# Design review: a minibinder for a Propionivibrio DUF3293 domain-containing protein

The target is a DUF3293 domain-containing protein from Propionivibrio.

Target sequence: MKTNVLDASFRATSYQVETSDGVFRLRIGEMHPEFDNFLRRLELSCWGVITAYNPGRVLREEDNAERQIRLLERIEELGWPHFPACNIADDDLWPVEPGYLLLQVREMAVCHLAAEFDQSACVCGDTGAAPRLVWI

Starting binder: MKITERSRERIKEKAREKGRELSDEEVEEILEEAMKRSNPSRLHSEGFSLAFRVKDDKGRIRLVQTWVDFAN

Structure prediction before any mutation:
Amino acid sequence: MKTNVLDASFRATSYQVETSDGVFRLRIGEMHPEFDNFLRRLELSCWGVITAYNPGRVLREEDNAERQIRLLERIEELGWPHFPACNIADDDLWPVEPGYLLLQVREMAVCHLAAEFDQSACVCGDTGAAPRLVWI
Amino acid sequence: MKITERSRERIKEKAREKGRELSDEEVEEILEEAMKRSNPSRLHSEGFSLAFRVKDDKGRIRLVQTWVDFAN
């Protein structure tokens, strides 16, 4: 469910991806030339960033950790290339949420997996374009 | 498949950041279990994603998540 407050929160966040070419901090609506170079070097056309943490409400760390391990298991079952990531809110009071960069996975598939973990939105992109916020 | 020493140190560092000091034996056990689940691909011929739980120094469950490189 989209709200103005929630939309602003997702946009006031850095999506840090920890790849074989290094660490990149992505922002919705902003091109990241070095990340784009990484995508082009590997001949990738699309990607997403997803988390299993805090589905619509704040959960205990133990519950969140179990959800994140389940997310990795699902990504491996699907056979999707991926790297570790984390969501870093501009508001230092919000805890960092771990996630995954998914590579060569189209928006609909990213959103389907995010919905499986009750997430409200995810971040997706195409090579050559800025990251976009996608509501589920 | 052989894991780099840098990756073994990174696992310990990431766990330490979460309040847990892992022994060499614990690191090997974690890696052994994770490698049973690895799904190799062109992007993953160089390594794999690792996620596991630890108990911190206060007994709280914490998540450790990192990348692991294969030694070639």

Every structure and outcome here is a computer prediction, and nothing has been measured in a laboratory.

## The two strands and the loop before them

Round 1 puts asparagine in place of binder Arg53 and tyrosine in place of Ile61. Predicted binding is greatly reduced. In the parent, the best design so far, Arg53 forms a salt bridge with target Glu66 and lies against Ile69, while Ile61 rests on target Glu62. The variant cannot be placed reliably. Losing the charge pair may matter, but the two changes cannot be separated.

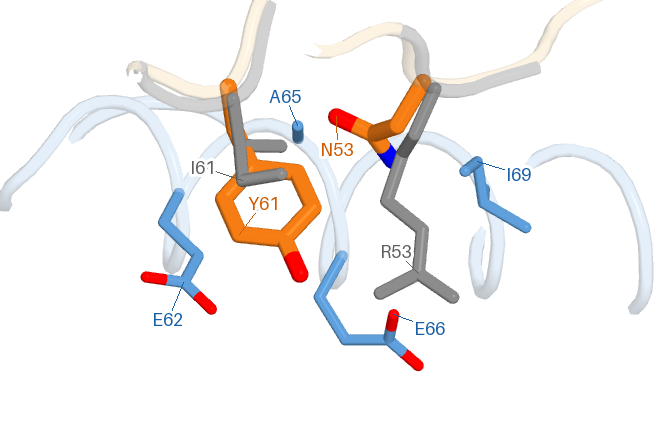
Asparagine and tyrosine in place of Arg53 and Ile61, overlaid on the parent's pose, with old side chains gray, new ones orange, and target Glu62, Glu66 and Ile69 blue. In every panel, a dashed line is a polar contact in that particular model; the text goes by what most predictions agree on, which may be fewer bonds.

Round 2 tries phenylalanine in place of Leu43 in the binder's loop, and predicted binding is essentially unchanged. The ring keeps leucine's contacts with target Leu42 and Pro81 and trades Leu103 for Leu44. One hydrophobic group apparently serves as well as the other, and the parent stays.

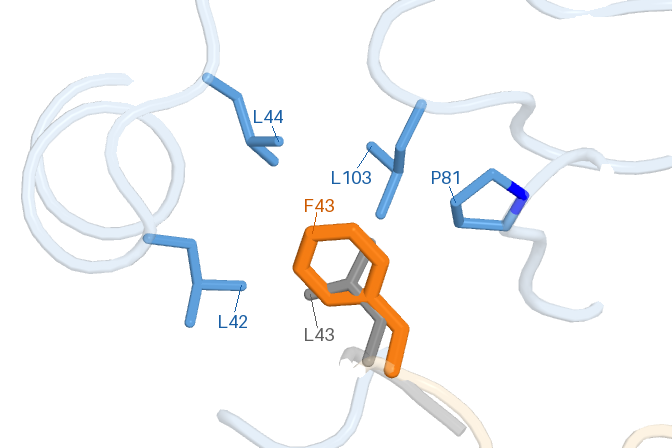
Phenylalanine in place of Leu43, with target Leu42, Leu44, Pro81 and Leu103.

Round 3 combines tryptophan in place of Leu43 with valine in place of Gln65, on the binder's second strand. The calculation strongly disfavors the pair and yields no dependable pose. The parent's Gln65 hydrogen-bonds to target Gln68 and Tyr100 and to the backbone of Ala85 and Gly99. Valine's side chain can make none of these bonds, though tryptophan's bulk may also contribute.

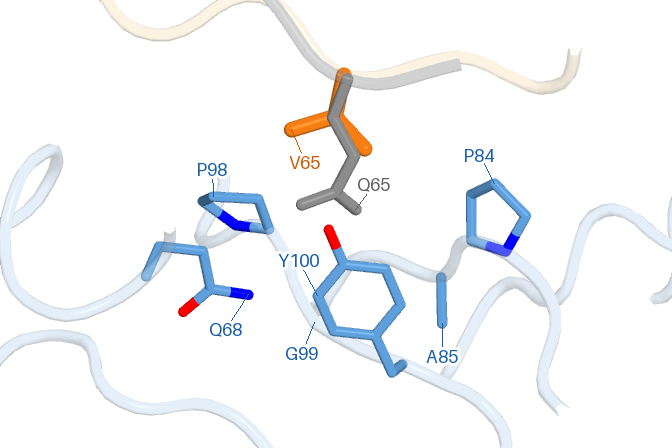
Valine in place of Gln65, with target Gln68, Ala85, Gly99 and Tyr100.

With glycine in place of Leu63 and serine in place of Thr66, both on the second strand, the round 4 variant is predicted to bind far more weakly. Its position is uncertain. In the parent, Leu63 nestles among target Tyr53, Ala65, Gln68, Ile69 and Pro98, whereas Thr66 only grazes Pro84. Emptying the leucine's pocket seems the likelier cause.

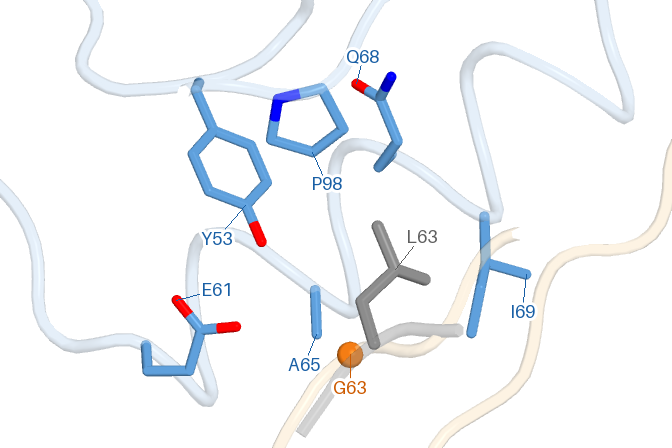
Glycine in place of Leu63, with target Tyr53, Ala65, Gln68, Ile69 and Pro98.

Round 5 changes the first strand, with leucine in place of Ala51 and glutamine in place of Phe52. This is expected to hurt badly, and no trustworthy pose emerges. Both original residues merely brush target Ile69, the alanine also Leu72 and Tyr100, so lost contacts explain little. Crowding or a disturbed binder fold is possible.

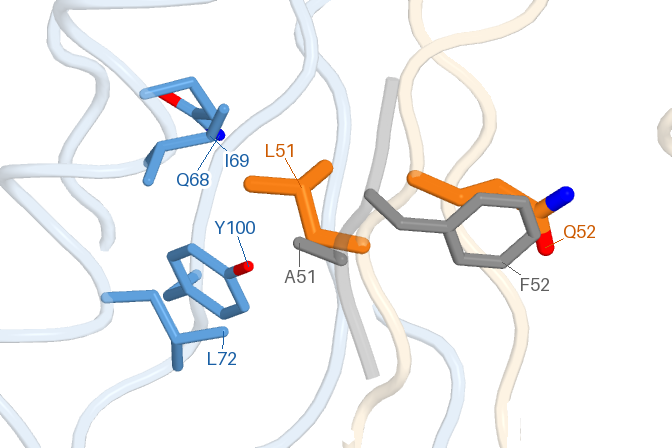
Leucine and glutamine in place of Ala51 and Phe52, with target Ile69, Leu72 and Tyr100.

Round 6 introduces aspartate in place of loop residue His44 and threonine in place of Ile61. Predicted binding stays about level, so the parent is retained. Aspartate gives up histidine's packing against target Pro81 and His82 and its hydrogen bond to the His82 backbone, while threonine still meets target Glu62. Those histidine contacts appear dispensable here, unless threonine compensates.

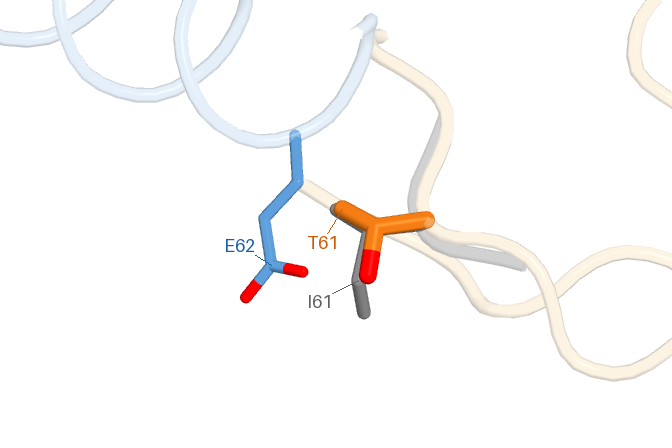
Threonine in place of Ile61, beside target Glu62.

## The loop near target Glu76 and the neighboring strands

In round 7, threonine in place of Leu43 gives a binder predicted to bind more tightly, and it becomes the parent. Residue 43 leaves target Leu42, Pro81 and Leu103 for Gly79, Trp80 and His82. Binder Arg37 now touches target Glu73, and binder Ser38 hydrogen-bonds to and packs against Glu76. The smaller side chain may let the loop settle along this acidic helix.

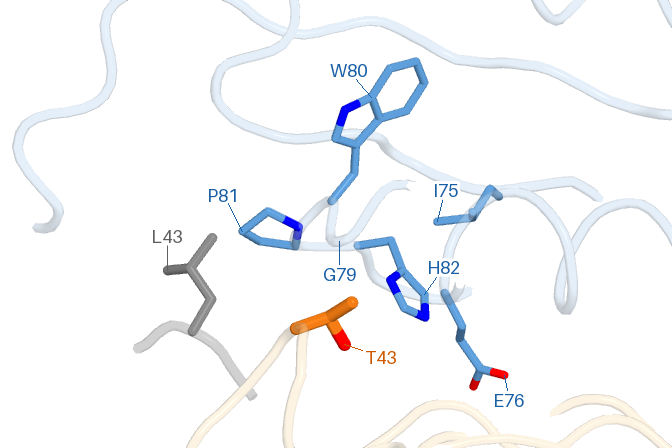
Threonine in place of Leu43, with the old binder overlaid on the new pose near target Glu76, Gly79, Trp80 and His82.

Round 8 brings isoleucine in place of Ser49, on the first strand, and leucine in place of Gln65. Predicted binding drops steeply, with no reliable placement. The parent's Ser49 hydrogen-bonds to target His82 and touches Leu72, and Gln65 holds its network around target Gln68 and Tyr100. Hydrocarbon side chains would probably leave these polar partners unsatisfied, though each change's share is unknown.

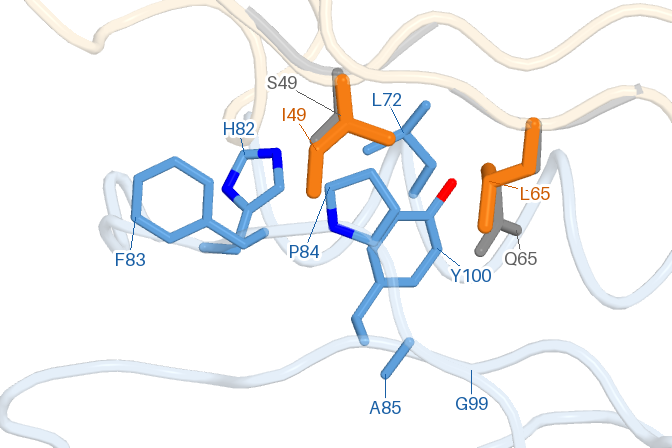
Isoleucine and leucine in place of Ser49 and Gln65, overlaid on the parent's pose near target Leu72, His82 and Tyr100.

Asparagine in place of Ser38 and arginine in place of Ile61, in round 9, are heavily disfavored by the calculation. Asparagine preserves serine's contacts with target Glu76, but arginine only skims target Glu61 and Glu62, giving up isoleucine's packing despite its complementary charge. Binder Arg37 also loses target Glu73, and binder Arg42 loses its bond to the Glu76 backbone. The cost may be spread across both regions.

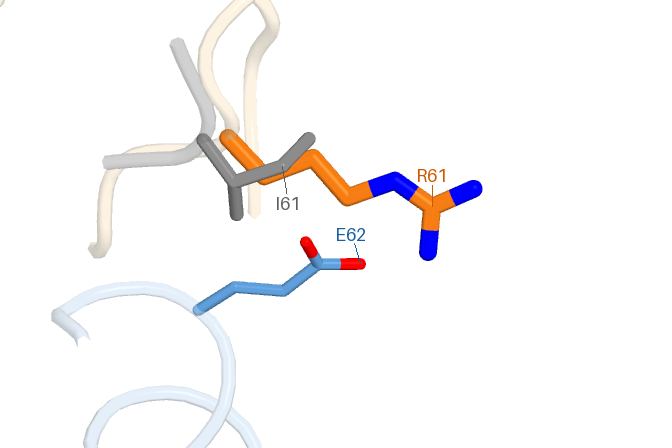
Arginine in place of Ile61, beside target Glu62.

Round 10 sets leucine in place of Ser38 and glycine in place of Thr43. Predicted binding is improved, and both changes carry forward. The new residues themselves do less: leucine loses the hydrogen bond to target Glu76, and glycine keeps only a faint contact with target Gly79. However, binder Asn39 gains a bond to the Glu76 backbone, and binder Arg42 exchanges its own backbone bond for a salt bridge with Glu76. A rearranged loop plausibly accounts for the gain.

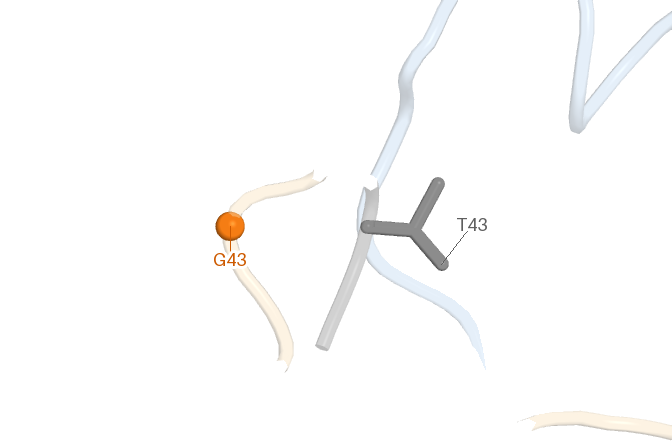
Glycine in place of Thr43, with the old binder overlaid on the new pose and no target residue near enough to draw.

## The patch around target His82, Phe83 and Pro84

Round 11 has asparagine in place of Gly43 and tyrosine in place of Trp67, on the second strand. The variant is predicted to bind more weakly. Tyrosine lies against target Phe83 and Pro84 as tryptophan does, while asparagine finds no lasting partner. Binder Asn39 gains packing against target Glu76, but binder His44 comes away from Pro81 and His82, suggesting a loop shift that either change could cause.

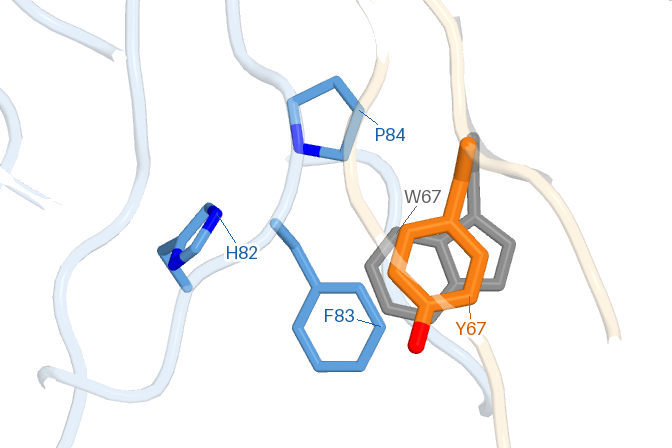
Tyrosine in place of Trp67, with target His82, Phe83 and Pro84.

Round 12 repeats tyrosine in place of Trp67, now with proline in place of Ala51. Predicted binding is sharply reduced. Tyrosine holds target Phe83 and Pro84, proline presses on Leu72, and binder Lys14 and Arg62 gain salt bridges to target Glu18 and Glu61. Yet binder His44 again loses its packing, and binder Arg53 leaves target Ala65. Proline lacks a backbone hydrogen-bond donor and may distort the strand.

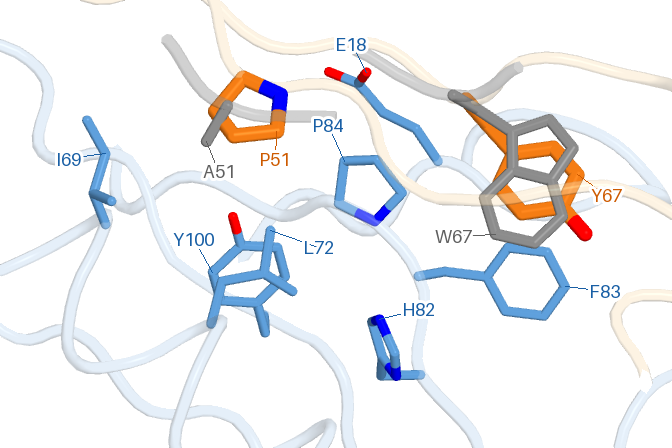
Tyrosine and proline in place of Trp67 and Ala51, with target Leu72, Phe83 and Pro84.

Round 13 pairs lysine in place of Asn39 with threonine in place of Trp67. The combination is expected to help and becomes the parent. Threonine retains the packing against target Phe83 and Pro84 and adds a hydrogen bond to the Glu18 backbone. Lysine trades asparagine's bonds to target Glu76 and Glu77 for contact with Gly79.

Elsewhere, binder Arg37 takes over the Glu76 salt bridge from Arg42, and binder Glu46 bonds to target Ser20, although it nears the similarly charged Asp21. Binder His44 and Ser49 lose packing against target His82 and Leu72, respectively. The new polar contacts seem to outweigh these costs.

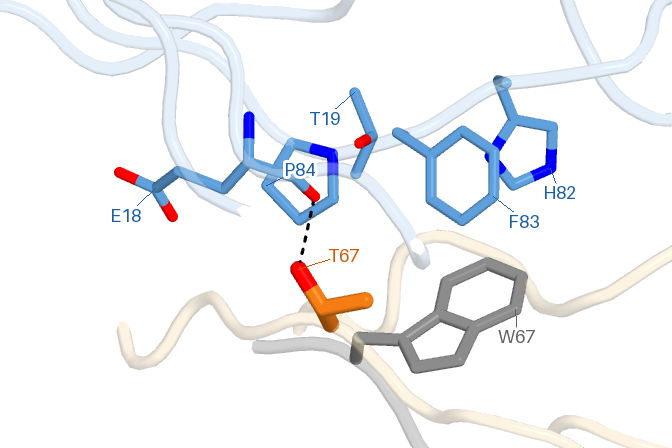
Threonine in place of Trp67, with target Glu18, Phe83 and Pro84.

In round 14, leucine in place of Glu46 and tryptophan in place of Thr67 greatly reduce predicted binding. Leucine forfeits glutamate's bond to target Ser20 and its salt bridge with Arg41. Tryptophan still covers target Phe83 and Pro84 but lacks the Glu18 bond. The salt bridge from binder Arg37 and the backbone bonds from Ser49 to target His82 also disappear, suggesting a wider loosening.

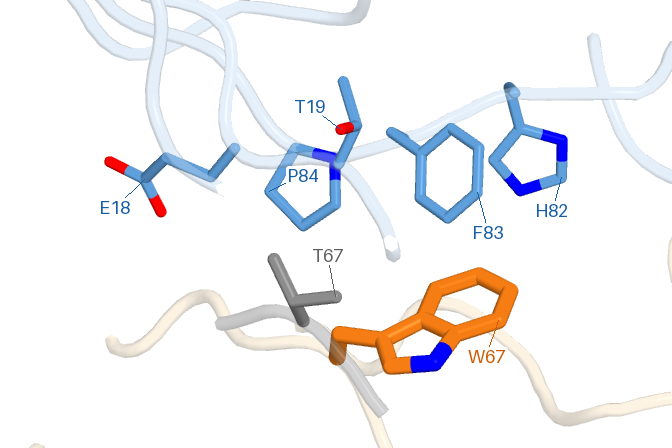
Tryptophan in place of Thr67, with target Glu18, Phe83 and Pro84.

## Along the target helix

Round 15 uses proline in place of Leu38 and leucine in place of Phe48, on the first strand. The calculation strongly disfavors this variant and cannot position it with confidence. In the parent, Leu38 scarcely reaches target Glu76, and Phe48 only brushes His82, Phe83 and Pro84. Such light contacts do not explain the result; the binder's own shape may be affected.

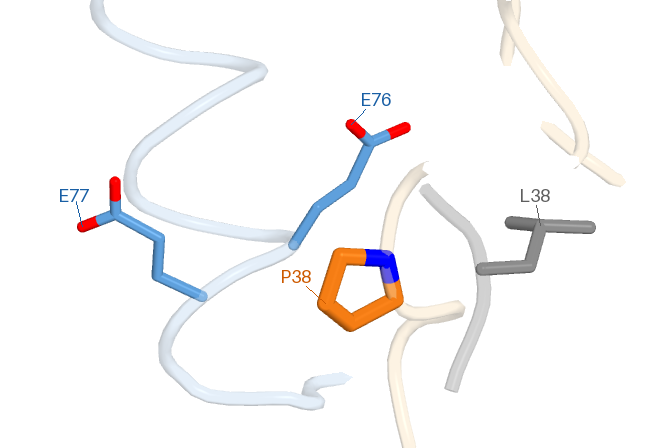
Proline in place of Leu38, overlaid on the parent's pose near target Glu76 and Glu77.

Round 16 tests threonine in place of Leu63 alone. The binder is predicted to bind much more weakly and has no dependable pose. Threonine is shorter and more polar, and probably cannot fill the space leucine occupies among target Tyr53, Ala65, Gln68, Ile69 and Pro98, consistent with round 4.

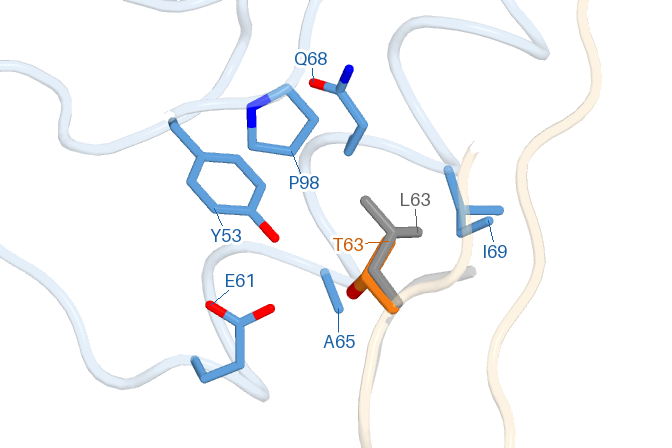
Threonine in place of Leu63, overlaid on the parent's pose near target Tyr53, Ala65, Gln68, Ile69 and Pro98.

## The whole interface

The best design comes from round 13 and differs from the start by Leu38, Lys39, Gly43 and Thr67. It is predicted to bind far more tightly than the starting binder, with a confidently modelled interface.

Final binder: MKITERSRERIKEKAREKGRELSDEEVEEILEEAMKRLKPSRGHSEGFSLAFRVKDDKGRIRLVQTTVDFAN

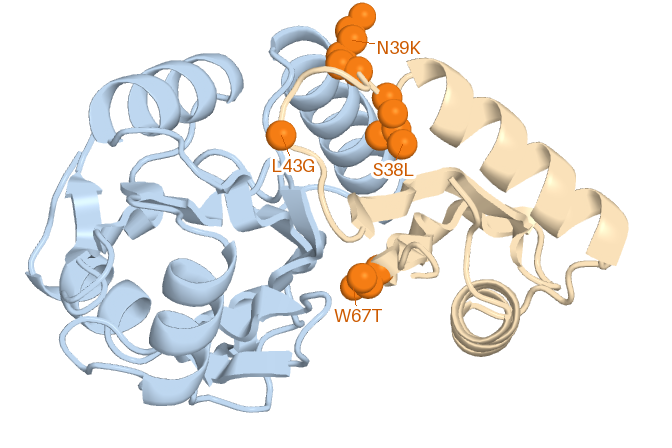
The final complex, with the target pale blue, the binder pale orange and side chains that differ from the start as orange spheres.

The predictions favor a binder whose two strands combine hydrophobic packing with hydrogen bonds. The clearest preference is for leucine at binder position 63, in the pocket by target Ile69 and Pro98. Paired changes also support keeping polar Gln65 and Ser49 facing target Tyr100 and His82, Arg53 beside the target helix, and acidic Glu46 near target Arg41. At binder position 67, threonine offers both packing and a hydrogen bond, while position 61 appears to accept isoleucine or threonine.

In the binder's loop, the calculation favors threonine or glycine at position 43, with an arginine nearby to pair with target Glu76. It disfavors shrinking Leu63, as well as the combinations that put hydrocarbons at binder positions 46, 49 or 65, long or bulky residues at 61, or proline at 38 or 51. Binder Phe48, Ala51 and Phe52 also deserve caution: they hardly touch the target, yet every variant that alters them is predicted to bind far more weakly.